The target is an RNA helicase from a seed plant (Spermatophyta), possibly a single domain of it.

Target sequence: MTHPHMWYPKAREKKRNVYLHVGPTNSGKTYNALKSLEASSSGVYCGPLRLLAREVAQRLNKVDVPCNLITGQERDEIEGAKHSSVTVEMADVTTEYQCGIIDEIQMVGCKSRGFSFTRALLGLCSDELHVCGDPAAVPLIQRILEATGDLVTVQYYERLSPLVPLKSPLGSFTNIKAGDCLVTFSRRGIYSLKKRIEMEGKHLCSVVYGSLPPETRTKQATIFNDDTSDLNVLVASDAIGTRR

Starting minibinder sequence: SALEEFQRRVIEKMRRVKERIERIIEHEPLTKEELEILFRRARDAKEAVENFPGPEGRRLAQELLQLQMRIYSLIQ

Backbone model:
């Protein structure tokens, strides 16, 4: 039982182009994959979390690309939809797609649940397969795909710069590069700072640690913020993906 | 240097984040949605320290990756 790639005959008959997009969150690594999914005539997004799958489905539906949402607890189907957003265990390895995405690929290393990622990686029947996640997963993914005959291209997205503490509350942000980390101890200021950086430049910013999103309940705030300091970190990424 | 000292402070704060998440998942009943929030927080903490020079940030990033996988196991 040493040939699991042969368990997926439809995928083996298809000439797949596999693109590994590796880098930190909000580095633009997922942006390019999502744009390809939006532009495709059919496609599937696979990720580990229901919340991520729901966000992708909402994104596609918002731009008039009908997209199903299929998780273990949800099955929101739209008549005639050619796109699906799924939790990875729900991936359909018998349907043919133009574009497939597997997100958070480093979870393939999870001993108890990584099999779902391996199944999607070997078995998705897509012309393009975009695999997004940590650079640390690249050697394992390349090893898994050695037997499939797929054409594999690796794209590394810009690494984070050293963490830059904010000494001035209102400095210029034109010198921020993709991957820069900005740190503040101001809970209120972190979201104002995020908005200003996104308005002034070509960067999207993620709050890595700090105040919870507005939709988060008080109970969730207690889970994370009860005994923590107000350390807040922003990570900048390219919104356009123009880096080489 | 001031930058190295600040990086050490960030590493220490993210270690506390890791320890708090570990305590929460070991001692509290959590919904799937709450576990998904903690999954993303562990990922974000990992990314805050993984590119710092030296082994301390990389070691903590590896521990946070393992925590991320552990949380994923708990979601189903």
């Amino acid at each position: 039982m040493t040939h699991p790639h042969m368990w997926y005959p439809k995928a083996r008959e298809k000439k797949r182009n596999v693109y590994l997009h590796v880098g930190p969150t909000n580095s633009g690594k997922t942006y390019n994959a999502l744009k390809s999914l939006e532009a495709s005539s059919s496609g599937v997004y696979c990720g580990p979390l229901r919340l991520l799958a729901r966000e992708v489905a909402q994104r596609l539906n918002k731009v008039d690309v009908p997209c199903n949402l299929i998780t273990g607890q949800e099955r929101d189907e739209i008549e005639g939809a050619k796109h699906s957003s799924v939790t990875v265990e729900m991936a359909d390895v018998t349907t043919e797609y133009q574009c497939g995405i597997i997100d958070e690929i480093q979870m393939v290393g999870c001993k108890s649940r990584g099999f779902s990622f391996t199944r999607a990686l070997l078995g998705l029947c897509s012309d393009e397969l975009h695999v997004c996640g940590d650079p640390a997963a690249v050697p394992l993914i390349q090893r898994i795909l050695e037997a499939t005959g797929d054409l594999v291209t690796v794209q590394y997205y810009e690494r984070l710069s050293p963490l830059v503490p904010l000494k001035s509350p209102l400095g210029s942000f034109t010198n921020i590069k993709a991957g820069d980390c900005l740190v503040t101890f101001s809970r209120r200021g972190i979201y104002s700072l995020k908005k200003r950086i996104e308005m002034e430049g070509k960067h999207l910013c993620s709050v890595v640690y700090g105040s919870l999103p507005p939709e988060t309940r008080t109970k969730q705030a207690t889970i994370f913020n009860d005994d923590t300091s107000d350390l807040n970190v922003l990570v900048a990424s390219d919104a356009i993906g123009t880096r080489r | 240097s001031a930058l190295e000292e600040f990086q050490r402070r960030v590493i220490e704060k993210m270690r506390r984040v890791k320890e708090r998440i570990e305590r929460i998942i070991e001692h509290e009943p959590l919904t799937k949605e709450e576990l998904e929030i903690l999954f993303r927080r562990a990922r974000d903490a990992k990314e805050a320290v993984e590119n710092f020079p030296g082994p301390e940030g990389r070691r903590l990033a590896q521990e946070l990756l393992q925590l991320q996988m552990r949380i994923y196991s708990l979601i189903q």

All structures and binding outcomes here are computational predictions, and none has been measured.

## Step 1: Position 41

Changing R to A at position 41, in the binder's second helix, ranked far lower than the starting design, which remained the reference, the best design so far. R41 had rested against the target's F224, and without it the binder could not be placed reliably. Alanine was probably too short to cover that aromatic ring.

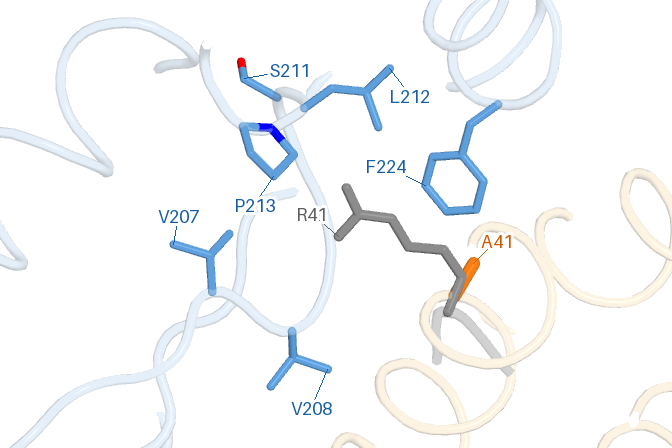
R to A at position 41, overlaid on the reference pose near target V208, L212 and F224, with the old side chain gray, the new one orange and target residues blue. Only one of the repeated predictions is pictured each time, with dashes for its possible hydrogen bonds; only those that persist from model to model count as bonds in the text.

## Step 2: Positions 24 and 28

I to F at position 24 and E to V at position 28 were together strongly disfavored by the calculation. In the first helix, I24 had touched the target's I223, while the loop residue E28 had no lasting partner. Phenylalanine may have been too bulky, but the variant's placement was uncertain and neither mutation was tested alone.

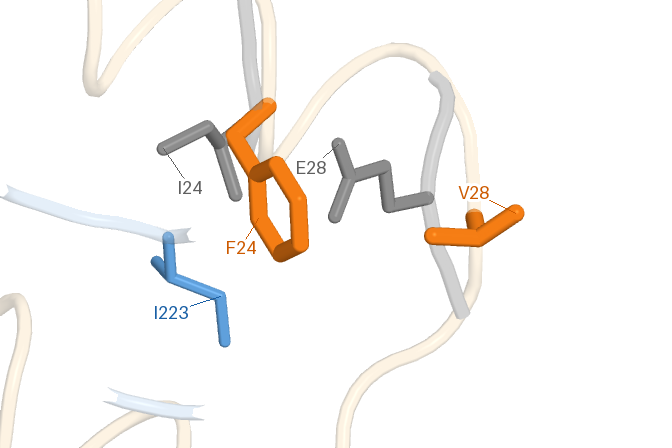
I to F at position 24 and E to V at position 28, overlaid near target I223.

## Step 3: Positions 34 and 72

With E to D at position 34 and Y to R at position 72, the modelled interaction got much weaker. E34, in the second helix, had met the target's Q220. Y72, in the third, had nestled among target P48, M107, C110, R113 and F117, its backbone hydrogen-bonded to R113. No convincing complex emerged, perhaps because arginine suited this largely nonpolar pocket poorly.

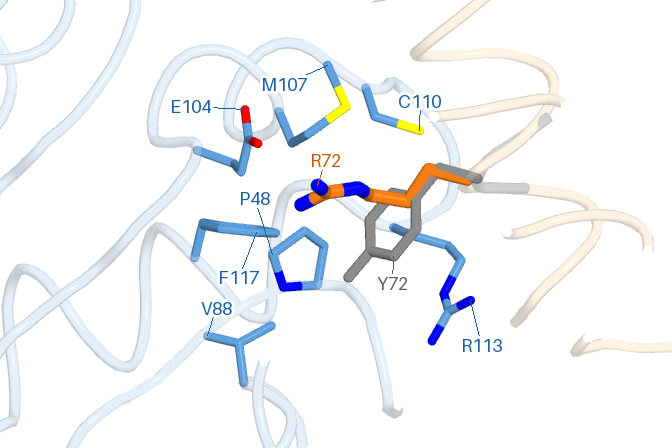
Y to R at position 72, overlaid among target P48, M107, R113 and F117.

## Step 4: Positions 69 and 72

A variant with M to E at position 69 and Y to E at position 72 was predicted to bind far worse. M69 had lain against target M107, G109 and C110, beside the tyrosine's pocket. Burying carboxylates there would be costly, which could explain why the binder found no dependable position.

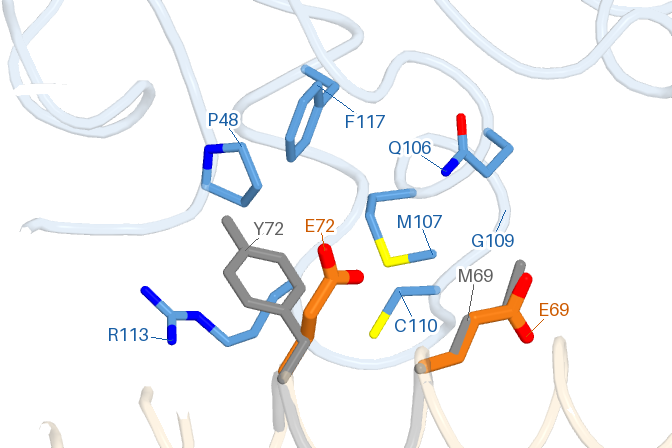
M to E at position 69 and Y to E at position 72, overlaid near target M107, C110 and F117.

## Step 5: Position 36

The calculation strongly disfavored E to I at position 36. This second-helix glutamate had formed a salt bridge with the target's R50 and hydrogen bonds to the backbone of R50 and L51. An isoleucine side chain can do neither, a likely reason the predicted complex became unreliable.

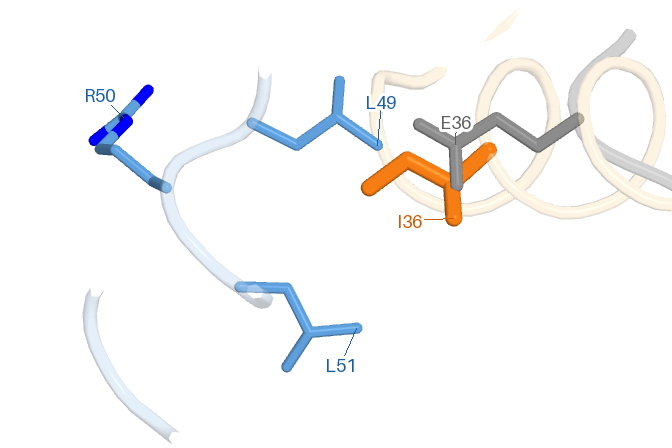
E to I at position 36, beside target L49, R50 and L51.

## Step 6: Position 72

On its own, Y to Q at position 72 ranked far lower. Removing the tyrosine was thus enough to unsettle the predicted complex, even without adding a charge. Glutamine presumably could not replace the broad ring lying against target P48, M107 and F117.

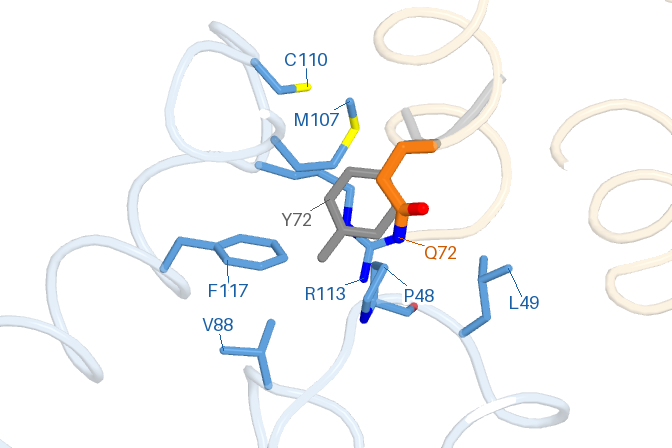
Y to Q at position 72, overlaid among target P48, M107 and F117.

## Step 7: Positions 48 and 72

Pairing A to I at position 48 with Y to K at position 72 made the modelled interaction much weaker. A48, in the second helix, had only grazed the target's V208. Losing the tyrosine could by itself account for the poorly defined complex, so the effect of isoleucine remained unknown.

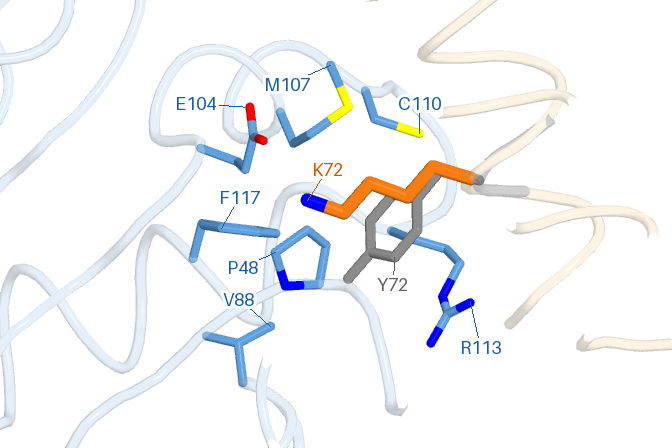
Y to K at position 72, overlaid near target P48, E104, M107 and F117.

## Step 8: Positions 34 and 36

E to D at position 34 with E to Q at position 36 was predicted to bind worse. D34 made a salt bridge with target R217, hydrogen-bonded to Q220 and touched F224. Q36 kept the hydrogen bonds to the target's backbone but lost the salt bridge with R50. That loss may have outweighed the gains, although the two mutations were not separated.

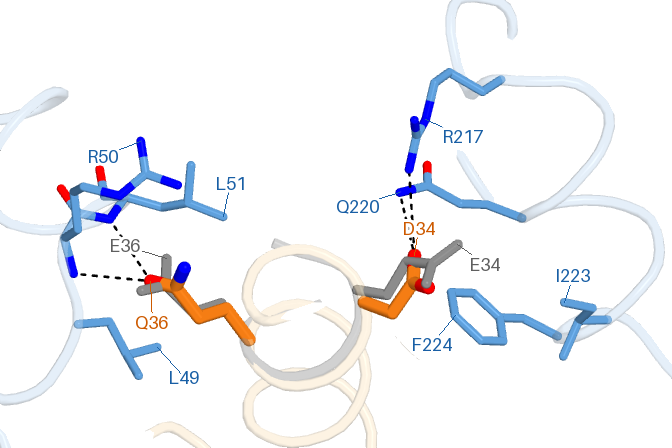
E to D at position 34 and E to Q at position 36, with target R50, L51, R217 and Q220.

## Step 9: Position 72

Y to S at position 72 was heavily disfavored by the calculation. Serine kept a hydroxyl but lacked the ring, probably leaving the space between target P48, M107 and F117 empty. The prediction offered no trustworthy arrangement of the two proteins.

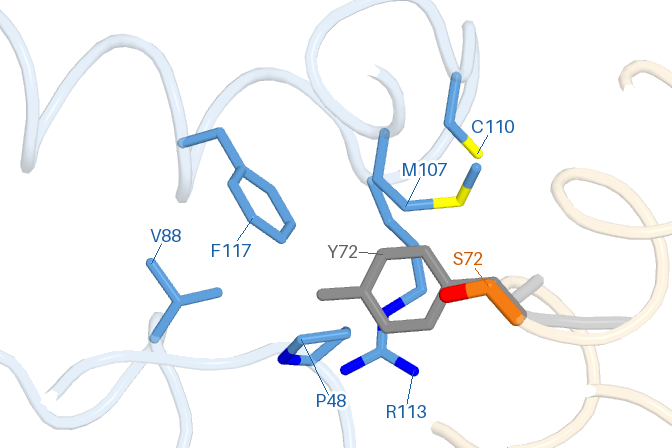
Y to S at position 72, overlaid among target P48, M107, C110 and F117.

## Step 10: Position 73

After S to R at position 73, the design ranked far lower. The small third-helix serine had hydrogen-bonded to the target's S112. Arginine may have crowded that loop or been repelled by target K111 and R113, but the model was too uncertain to say.

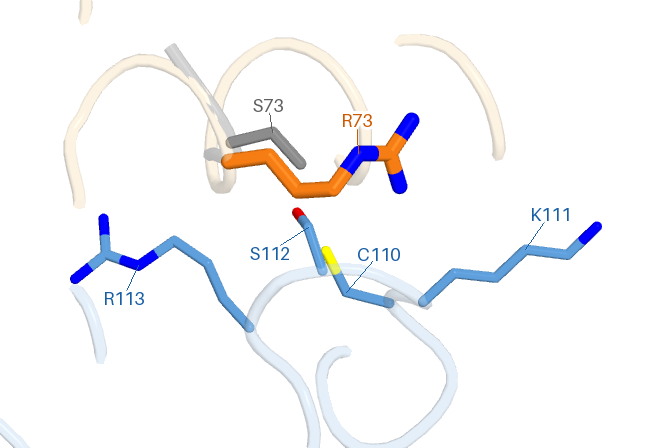
S to R at position 73, overlaid beside target K111, S112 and R113.

## Step 11: Position 68

Q to N at position 68 left predicted binding about the same. Q68, in the third helix, had leaned on the target's M107, which the shorter asparagine hardly reached. New contacts elsewhere, including a hydrogen bond from binder R41 to target Y209, may have compensated. The starting design remained the reference.

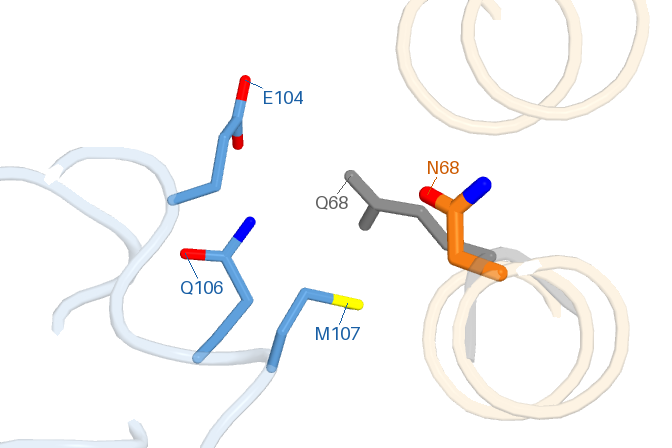
Q to N at position 68, near target E104, Q106 and M107.

## Step 12: Position 39

The modelled interaction got stronger with F to W at position 39. In the second helix, F39 had sat against target P48, L49 and M107. Tryptophan kept those partners and also reached L52 and E104, suggesting that its larger ring filled the site more completely.

Elsewhere, binder K13 gained a salt bridge with target D230, and binder R41 gained hydrogen bonds to target Y209 and the backbone of G210. This variant became the reference.

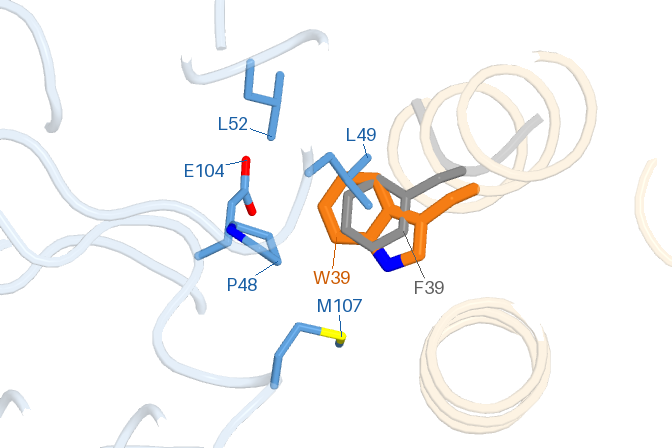
F to W at position 39, among target P48, L49, L52, E104 and M107.

## Step 13: Position 72

Made in the new reference, Y to E at position 72 was predicted to bind far worse and was not kept. The tyrosine had still occupied its pocket by target M107 and F117, and glutamate left the binder without a clear placement. W39 evidently could not offset exchanging that ring for a charge.

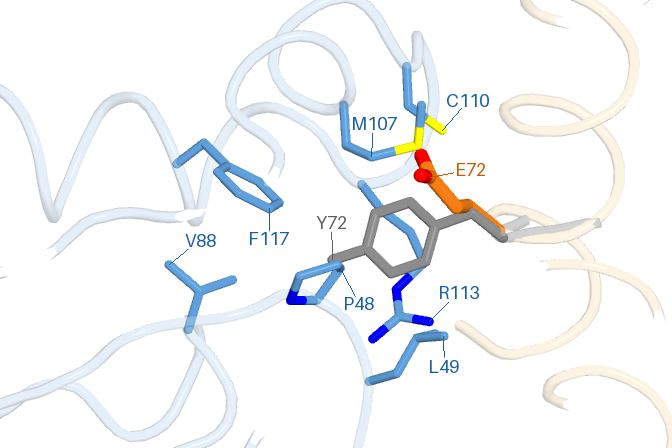
Y to E at position 72, overlaid among target P48, M107, R113 and F117.

## Step 14: Position 47

E to G at position 47 was favored by the calculation. Late in the second helix, E47 had touched target P24 and hydrogen-bonded to T25. Glycine instead made a backbone hydrogen bond to target R159, while the binder's E50 took over the bonds to T25.

Glycine usually costs a helix some stability, but removing the side chain may have let this region settle more comfortably against the target. G47 joined W39 in the reference.

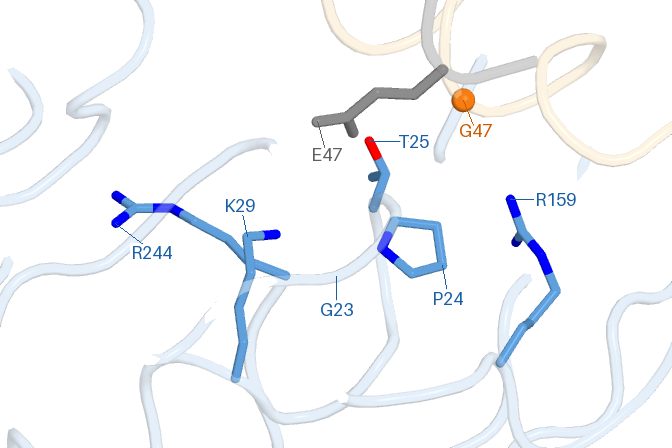
E to G at position 47, near target P24, T25 and R159.

## Step 15: Positions 32 and 40

Together, K to D at position 32 and R to I at position 40, both in the second helix, ranked higher. K32 had lain against the target's similarly charged R50, whereas D32 formed a salt bridge with it and a hydrogen bond to Q73. R40 had touched target L51 and paired with E55, while I40 made nonpolar contacts with L49 and L212.

Binder I37 and L38 also gained contact with target I223, though the first helix lost some packing against target Y209 and L231. Better charge matching and hydrophobic fit were both plausible causes, and neither was isolated. Both mutations entered the reference.

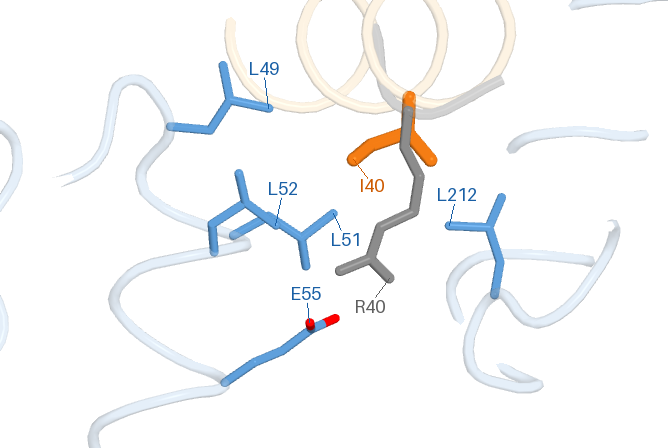
R to I at position 40, with target L49, L51, E55 and L212.

## Step 16: Position 37

The ranking hardly moved with I to Q at position 37, and the reference was retained. I37 had fitted against target K219, Q220 and I223, whereas glutamine only brushed L51 and Q220. Its second-helix neighbors lost packing too, so the contacts did not explain the tolerance.

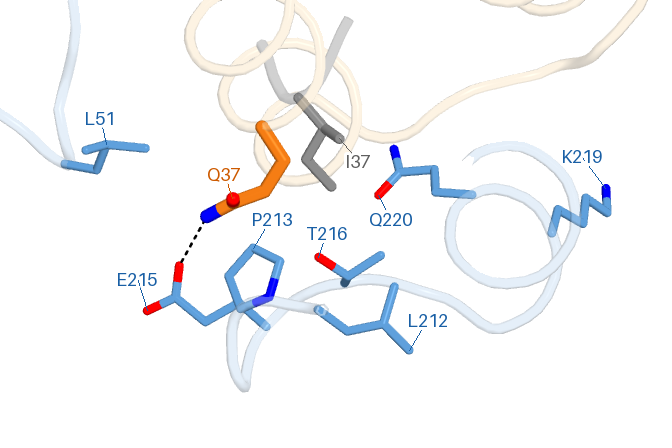
I to Q at position 37, near target L51, K219 and Q220.

## Step 17: Position 9

R to E at position 9 made little difference to the modelled interaction and was not carried forward. R9, in the first helix, had touched the target's F185, while glutamate found no consistent partner. That contact apparently contributed little.

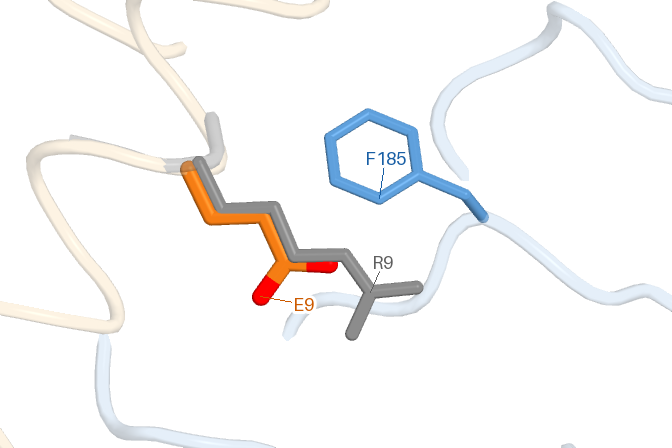
R to E at position 9, beside target F185.

## The best design and what the predictions favor

The reference from step 15 was the best overall and ranked far higher than the start. It carried K to D at position 32, F to W at position 39, R to I at position 40 and E to G at position 47, and its interface was predicted with confidence.

Final sequence: SALEEFQRRVIEKMRRVKERIERIIEHEPLTDEELEILWIRARDAKGAVENFPGPEGRRLAQELLQLQMRIYSLIQ

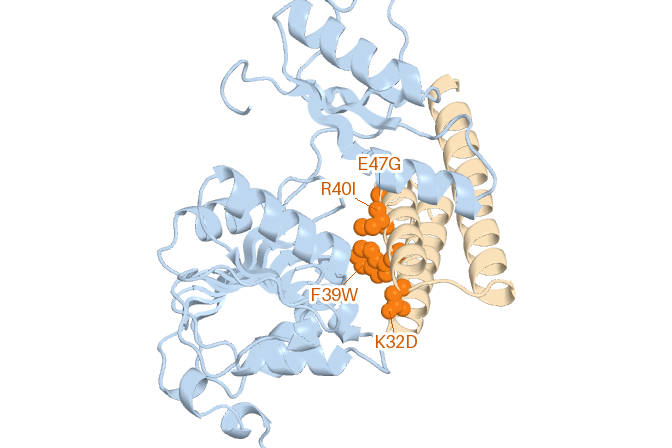
The whole final complex, with the target pale blue, the binder pale orange and the side chains that differ from the start as orange spheres.

The predictions favor large aromatic residues on the target's surface around P48 and M107: tyrosine at binder position 72 and tryptophan at 39. Near target R50 they favor negative charge, with glutamate at 36 also accepting hydrogen bonds from the target's backbone. Aspartate at 32 was favored in combination with isoleucine at 40, which faced target L49 and L212. They also favor a long arginine at 41 against target F224, a small serine at 73 and glycine at 47.

Binder positions 9, 37 and 68 each tolerated the one alternative tried. The changes to avoid, by these calculations, are polar or charged replacements for Y72, a nonpolar side chain at 36, truncation of R41 and a bulky positive residue at 73.